The target is a DUF2384 domain-containing protein from Acidobacteriota.

Target sequence: MVGVSCAKAILGTRRRSAAKRLFFMDLQDNSTSILPSFLWHNVYMNTAMVQIGDWLGLGAPVTEAAVLKIVEARLAPSVVGRLSELGLERAEIDEVVIPSRTLQHRKAKREKLTLEESDRVLRVIRVLSAAEATYGSRERALAWLRRPHARLDGRAPLSLLKTDTGSRIVEEMLVQIDEGFFVE

Starting minibinder sequence: MSEEERERVKRRLRRMIRIKAAFYKLLAKLEKDVDDPEQKRAFEEAFRSILESMRMAKRMLAEL

Here is the predicted structure of the unmutated complex.
């Protein structure tokens, strides 16, 4: 970020590569800045924390550029069998990722999953990872994902994973649980 | 930054590291069925990216 005359301007004008270069240039010049060094440190740390939070995927699957490449290359249909080994049931996979008949067709013709189907696989993996990190085991994670919640109109969190919006809601619930704001 | 804000940021960083580690392990299980060279390269890049992001998060955690 260039010219810290206003913190709002820094936060509102960030661009990917250009902002990154300017950010490092400001650090190198910080010793000669008009602003005291502790103010530069606080602005720099707060901005970096926001960027790292976004980049570490606080609810956004596309913040990992290399994971996007996996989706774009598309997955082999046999990968869906790994979801069963992780503990997902056929009905859950049918609902959230790919219907069994479609999967059999892809296997018979040796076709890759579509881009959308591949994205759904990684979405499920991402949410399962968050639930596992929150509850400490896959069994407890799956149990929570299967439990109906009044806040979801009686739906289980796992059923919300068929959409990106639903998965973001589930991820936010897991954050709240981990931070102690969510009591059930 | 207040002490409460600092501790909240630390908790979020620790959680993100745990999630990234779990995601890495699950992704590695999917890789077992990957035989396409382009797909293998994408997985390798993802693993490296995940590890780098965890390293960056650990560095920031140490600075707080």
């Amino acid at each position: 970020m260039v010219g810290v005359s206003c913190a709002k301007a820094i936060l509102g004008t960030r661009r990917r590569s250009a902002a990154k270069r300017l950010f490092f240039m400001d650090l190198q010049d910080n010793s000669t800045s008009i602003l005291p060094s502790f103010l530069w440190h606080n602005v720099y740390m707060n901005t970096a924390m926001v960027q790292i939070g976004d980049w570490l995927g606080l609810g956004a699957p596309v913040t990992e550029a290399a994971v996007l490449k996996i989706v774009e290359a598309r997955l082999a249909p046999s990968v869906v069998g790994r979801l069963s080994e992780l503990g997902l049931e056929r009905a859950e996979i049918d609902e959230v990722v790919i219907p069994s008949r479609t999967l059999q067709h892809r296997k018979a013709k040796r076709e890759k999953l579509t881009l959308e189907e591949s994205d759904r696989v990684l979405r499920v993996i991402r949410v399962l990872s968050a639930a596992e990190a929150t509850y400490g085991s896959r069994e407890r994670a799956l149990a929570w994902l299967r439990r109906p919640h009044a806040r979801l109109d009686g739906r289980a969190p796992l059923s919300l994973l068929k959409t990106d919006t639903g998965s973001r809601i589930v991820e936010e619930m897991l954050v709240q649980i981990d931070e102690g704001f969510f009591v059930e | 930054m207040s002490e409460e804000e600092r501790e909240r940021v630390k908790r979020r960083l620790r959680r993100m590291i745990r999630i990234k580690a779990a995601f890495y392990k699950l992704l590695a299980k999917l890789e077992k069925d990957v035989d396409d060279p382009e797909q293998k390269r994408a997985f390798e890049e993802a693993f490296r990216s995940i590890l780098e992001s965890m390293r960056m998060a650990k560095r920031m955690l140490a600075e707080l």

However plausible they seem, all structures and binding effects described here are computed predictions, not measurements.

## Design 1: positions 33 and 46

The first design changes binder aspartate 33 to asparagine and alanine 46 to serine, and it ranks worse than the starting sequence. Asp33 forms a salt bridge with target Arg82, which the neutral asparagine only grazes. Ser46 keeps the alanine's contact with target Ala66, and the pose shifts. The lost charge pair may matter, but the two effects cannot be separated.

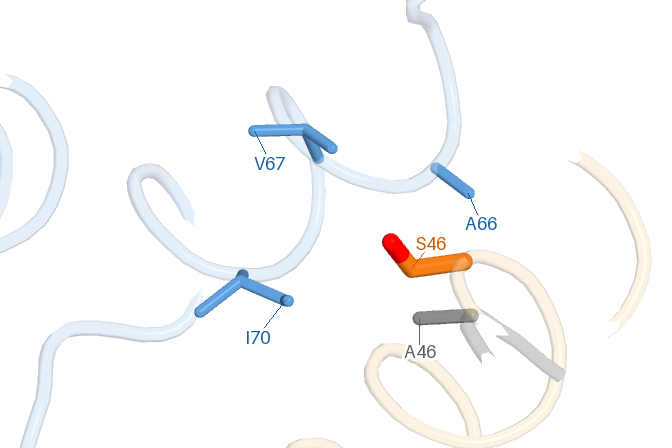
Alanine 46 to serine near target Ala66, Val67 and Ile70, with the old side chain gray, the new one orange and target residues blue. Dashes in these pictures mark polar contacts in a single prediction; some don't hold up in repeat predictions, and the text doesn't count them.

## Design 2: positions 15 and 18

With arginine 15 to alanine and arginine 18 to histidine, the modelled interface deteriorates. Both arginines, on the binder's first helix, pair with target Asp178 and donate hydrogen bonds, to target Thr134 and the Ala133 backbone respectively. Neither replacement keeps these bonds, suggesting that this acidic site favors long, positive side chains.

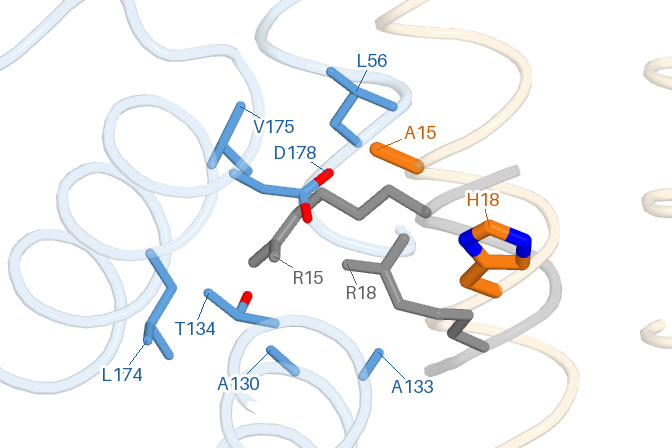
Arginine 15 to alanine and arginine 18 to histidine, beside target Ala133, Thr134 and Asp178.

## Design 3: positions 27 and 60

Changing leucine 27 to tyrosine and methionine 60 to phenylalanine gives a design predicted to bind far more weakly. Leu27 rests on target Ile70, whereas tyrosine also reaches Val67, Leu122 and Ile125. Neither residue at binder position 60 makes a lasting contact. The pose shifts, perhaps because the tyrosine and its polar hydroxyl fit this nonpolar patch poorly.

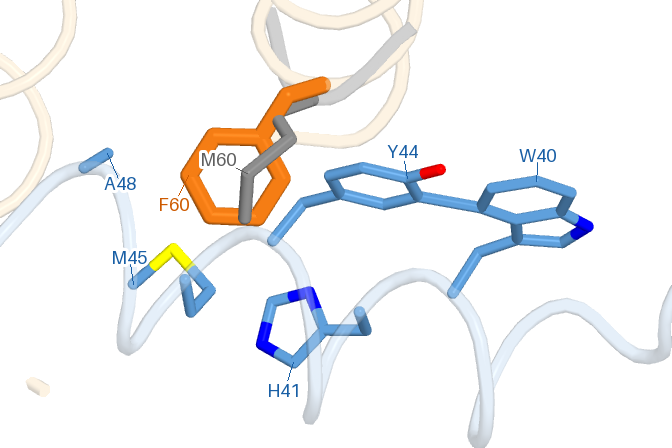
Methionine 60 to phenylalanine near target Trp40, Tyr44 and Met45, with the old binder laid onto the new pose.

## Design 4: positions 30 and 43

The substitutions leucine 30 to aspartate and phenylalanine 43 to tryptophan rank far worse. In the parent sequence, Leu30 lies against target Val79 and Ile125, and Phe43 against target Ile70 and Leu75. The variant has no reliable pose. Burying a charge among these hydrophobic residues is probably costly, and the larger ring may crowd them.

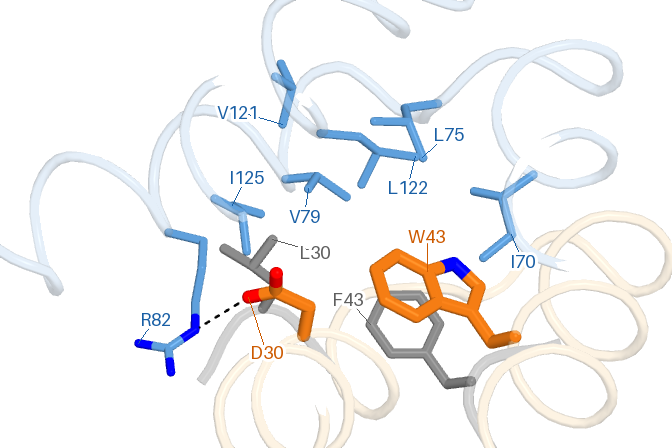
Leucine 30 to aspartate and phenylalanine 43 to tryptophan, among target Ile70, Leu75, Val79 and Ile125.

## Design 5: positions 16 and 42

When methionine 16 to glutamine is combined with alanine 42 to leucine, the modelled interface improves. Glutamine gives up the methionine's contact with target Leu58 and finds no stable partner. Leu42, on the second helix, touches target Lys69 and Ile70, as alanine does. These contacts do not explain the gain. This design becomes the parent sequence.

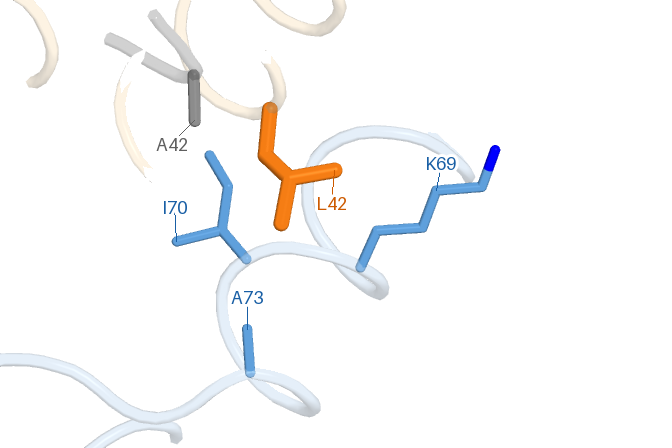
Alanine 42 to leucine beside target Lys69, Ile70 and Ala73.

## Design 6: position 42

Reverting leucine 42 to alanine leaves the ranking about the same. The pose shifts, but alanine still meets target Lys69 and Ile70. The larger side chain thus seems dispensable, which points to Gln16 as the source of the preceding gain. The parent sequence keeps Leu42.

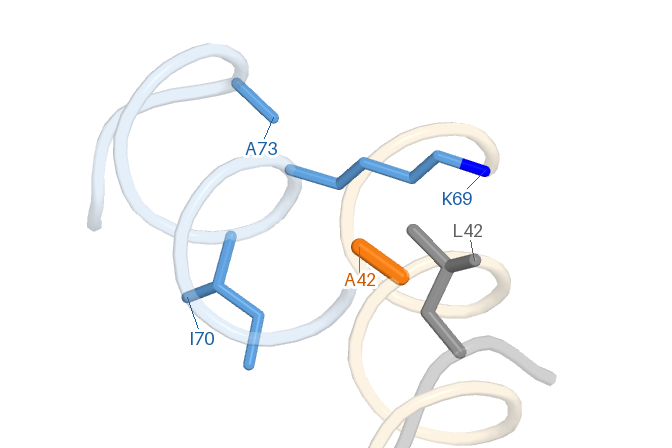
Leucine 42 to alanine beside target Lys69, Ile70 and Ala73.

## Design 7: positions 42 and 46

A design carrying leucine 42 to lysine and alanine 46 to tryptophan is predicted to bind far more weakly. It cannot be placed on the target with confidence. The parent's Ala46 just brushes target Ala66 and Ile70, in a gap possibly too narrow for tryptophan. Lys42 might also repel target Lys69.

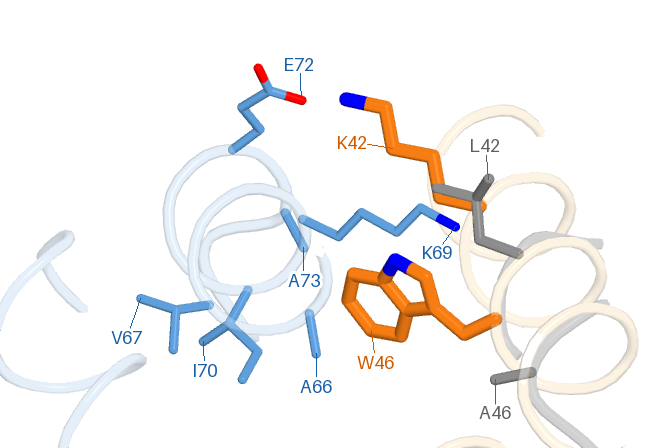
Alanine 46 to tryptophan and leucine 42 to lysine, near target Ala66, Lys69 and Ile70.

## Design 8: positions 23 and 42

Phenylalanine 23 to glycine, together with leucine 42 to phenylalanine, ranks worse. The Phe23 ring covers target Val67, Leu122, Ile125, Arg126 and Ser129, while glycine retains only a backbone hydrogen bond to Ser129. Phe42 adds a contact with target Ala73, and the pose shifts. Glycine may hurt both by removing packing and by loosening the helix.

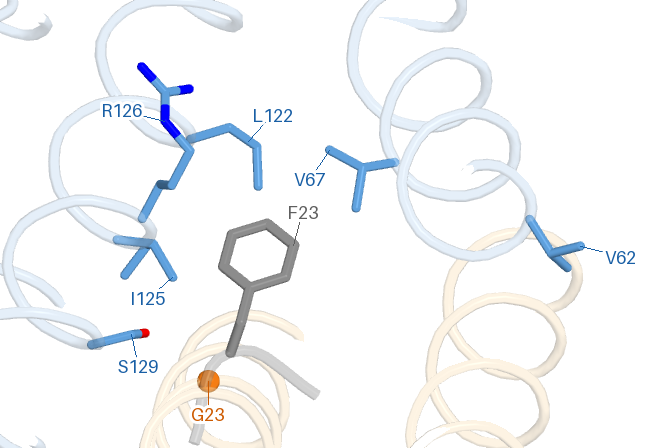
Phenylalanine 23 to glycine near target Val67, Leu122, Ile125, Arg126 and Ser129.

## Design 9: position 33

The single substitution aspartate 33 to serine is predicted to tighten binding. At the end of the first helix, serine trades the salt bridge with target Arg82 for a hydrogen bond and, in a shifted pose, adds hydrogen bonds with target Ser78. The small hydroxyl side chain probably suits this close approach. Ser33 joins the parent sequence.

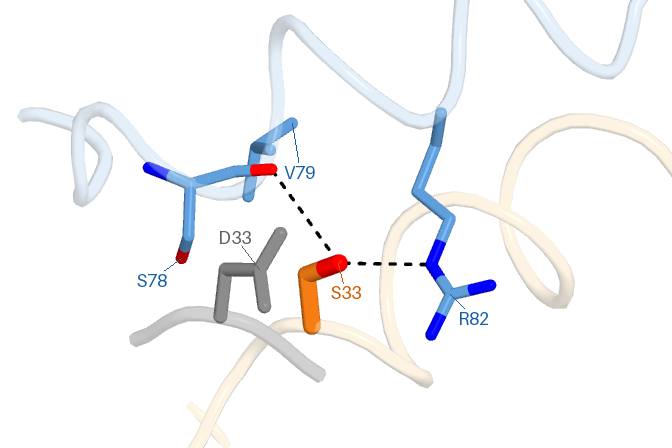
Aspartate 33 to serine beside target Ser78, Val79 and Arg82.

## Design 10: positions 23 and 29

With phenylalanine 23 to lysine and lysine 29 to valine, the design ranks better. Lys23 gives up the ring's broad packing for a salt bridge with target Glu64, so an aromatic residue is not essential here. Val29 keeps the lysine's contact with target Leu86, adds Arg82 and Glu85, and removes a positive charge near Arg82. Either substitution could be responsible, and both enter the parent sequence.

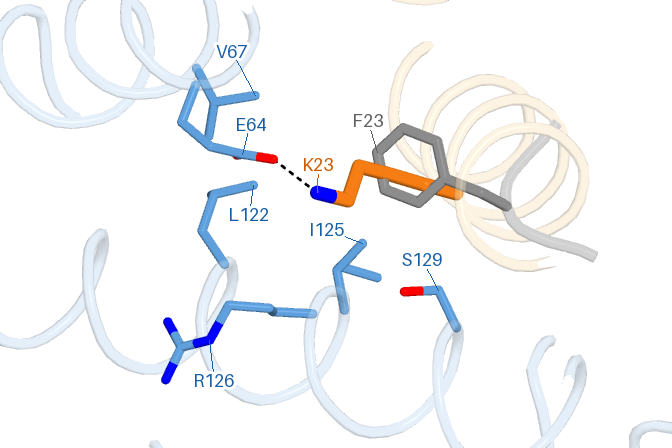
Phenylalanine 23 to lysine near target Glu64, Val67 and Ile125.

## Design 11: positions 22 and 46

The modelled interface deteriorates sharply with alanine 22 to valine and alanine 46 to arginine. No dependable pose emerges. In the parent sequence, Ala22 sits against target Ser129 and Glu132, and Ala46 faces target Ala66 and Ile70. As in design 7, bulk at position 46 is a suspect, although branched valine may also fit poorly.

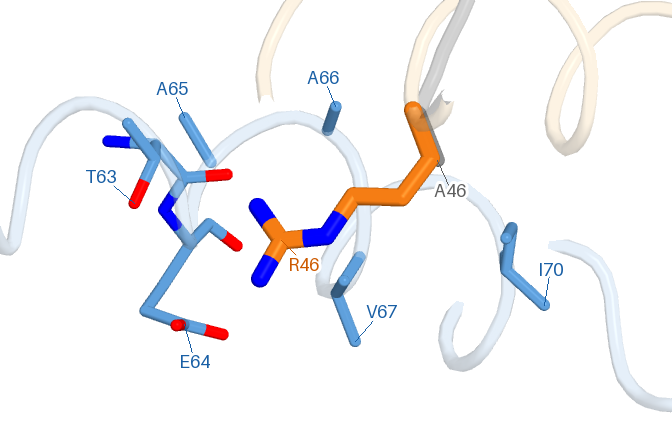
Alanine 46 to arginine near target Glu64, Ala66 and Ile70, with the variant laid onto the earlier design's pose.

## Design 12: positions 32 and 43

Substituting lysine 32 to leucine and phenylalanine 43 to leucine weakens predicted binding. Leu32 removes a like charge beside target Arg82 but forfeits the salt bridge with Glu85. Leu43 still touches target Ile70 but no longer reaches Leu75. The bridge from binder Lys25 to target Glu132 also disappears. Any of these losses could contribute.

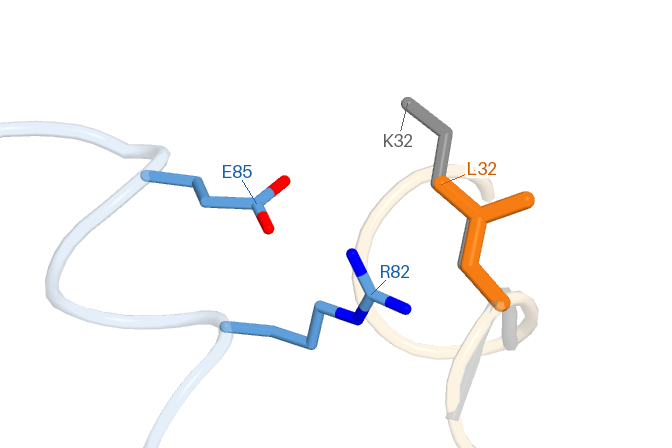
Lysine 32 to leucine beside target Arg82 and Glu85.

## Design 13: positions 25 and 45

Two charge reversals, lysine 25 to glutamate and glutamate 45 to arginine, leave the modelled interface about as good as before. They break salt bridges with target Glu132 and Lys69 respectively, and binder Arg11 loses its bridge to target Glu179. These pairs apparently contribute little, perhaps because water competes for the charges. The parent sequence stands.

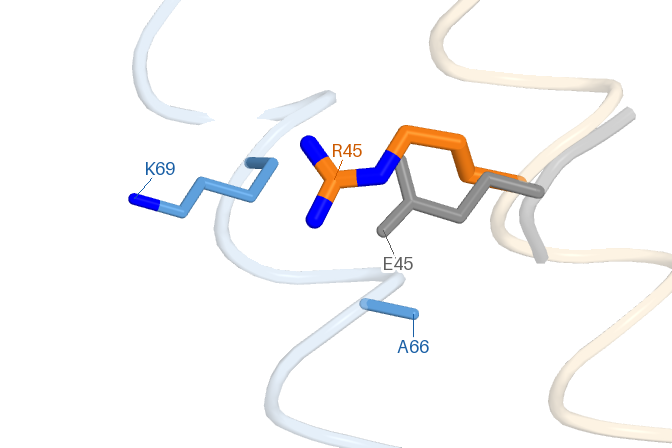
Glutamate 45 to arginine near target Ala66 and Lys69.

## Design 14: positions 20 and 34

Lysine 20 to serine, paired with valine 34 to tryptophan, ranks worse. Serine loses the lysine's packing against target Trp55. In the loop between the binder's helices, Trp34 exchanges a faint contact with target Val79 for packing on Leu75 and Ala76. Nearby, binder Ser33 loses its bond to the target Ser78 backbone and binder Lys32 its bridge to target Glu85, so the ring may disturb its neighbors.

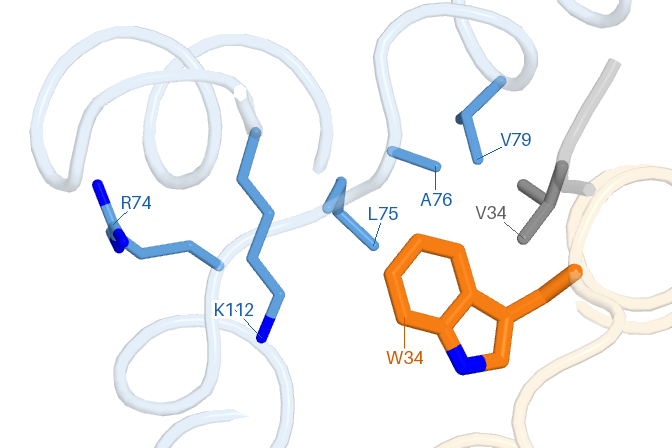
Valine 34 to tryptophan near target Leu75, Ala76 and Val79.

## Design 15: positions 19 and 26

Predicted binding is essentially unchanged by isoleucine 19 to threonine and leucine 26 to methionine. Threonine keeps contact with target Ser129 but loses Ala130 and Ala133. Methionine preserves the leucine's packing, including target Leu86, Ile125 and Leu128, and adds Glu132. In the shifted pose, binder Arg15 gains hydrogen bonds, so gains and losses may balance. Neither substitution is kept.

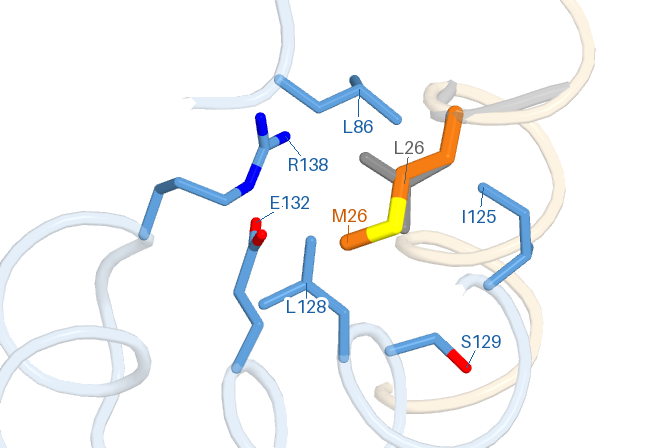
Leucine 26 to methionine among target Leu86, Ile125, Leu128 and Glu132, with the old binder laid onto the new pose.

## Design 16: positions 6 and 20

The design with arginine 6 to methionine and lysine 20 to arginine ranks level with the parent sequence, which is retained. Either residue at position 6 only skims target Met45 and Met49. Arg20 lies against target Trp55 as lysine does, consistent with either long, positive side chain suiting an aromatic ring.

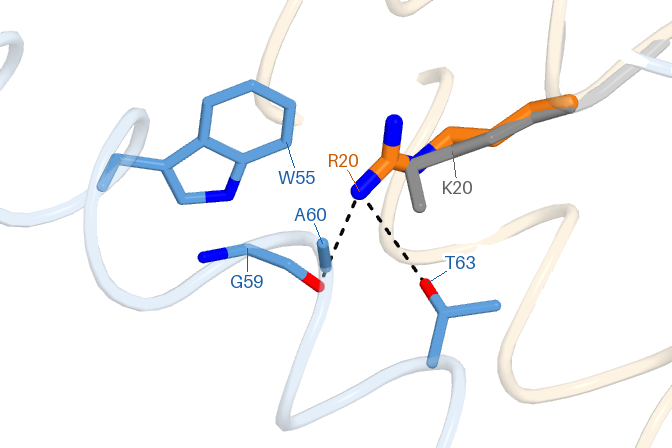
Lysine 20 to arginine near target Trp55 and Thr63.

## Design 17: positions 33 and 39

Serine 33 to aspartate and glutamine 39 to threonine make little difference to predicted binding, and are not kept. Asp33 restores the salt bridge with target Arg82 and retains a backbone hydrogen bond to Ser78. The shorter Thr39 loses the glutamine's bond to the target Arg74 backbone. Serine's earlier advantage may depend on its surroundings, or be masked by the second substitution.

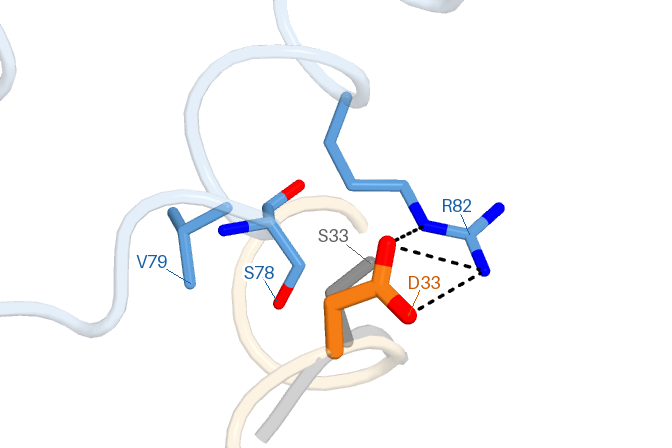
Serine 33 to aspartate beside target Ser78, Val79 and Arg82.

## What the target asks of a binder

The best sequence is design 10, which ranks far better than the start and has a confidently modelled interface. It carries Gln16, Lys23, Val29, Ser33 and Leu42.

Final sequence: MSEEERERVKRRLRRQIRIKAAKYKLLAVLEKSVDDPEQKRLFEEAFRSILESMRMAKRMLAEL

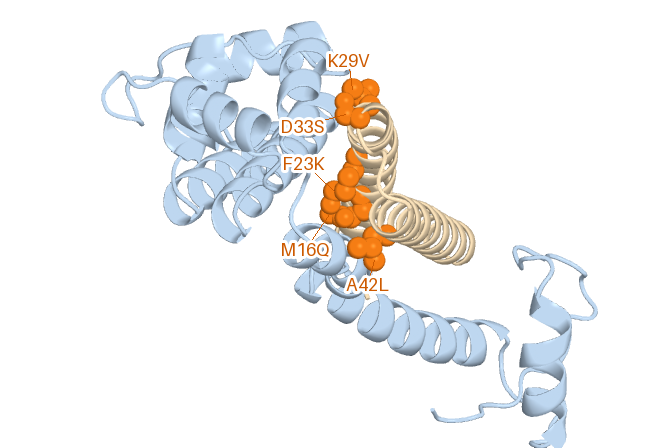
The final complex, with the target pale blue, the binder pale orange and side chains that differ from the start as orange spheres.

The predictions favor a hydrophobic center, with binder Leu26, Leu27, Leu30 and Phe43 covering target Ile70, Leu75, Val79, Leu86 and Ile125. Methionine appears acceptable at position 26. Because most substitutions come in pairs, individual preferences remain inferences.

Around this center, the models favor binder arginines 15 and 18 facing target Asp178, and lysine or arginine at position 20 against target Trp55. They also favor Lys23 near target Glu64 in combination with Val29 on target Leu86. Position 33 suits serine or aspartate beside target Ser78 and Arg82, with serine ahead in the only direct comparison. Glutamine is preferred to methionine at position 16, for reasons the contacts leave unclear. Position 42 accepts alanine or leucine, and the salt bridges from positions 25 and 45 seem expendable.

The predictions argue for keeping positions 22 and 46 small, and against a charge at 30, glycine at 23, or larger aromatic residues at 27, 34 and 43. On this target, a side chain that touches more residues does not necessarily improve the modelled interface.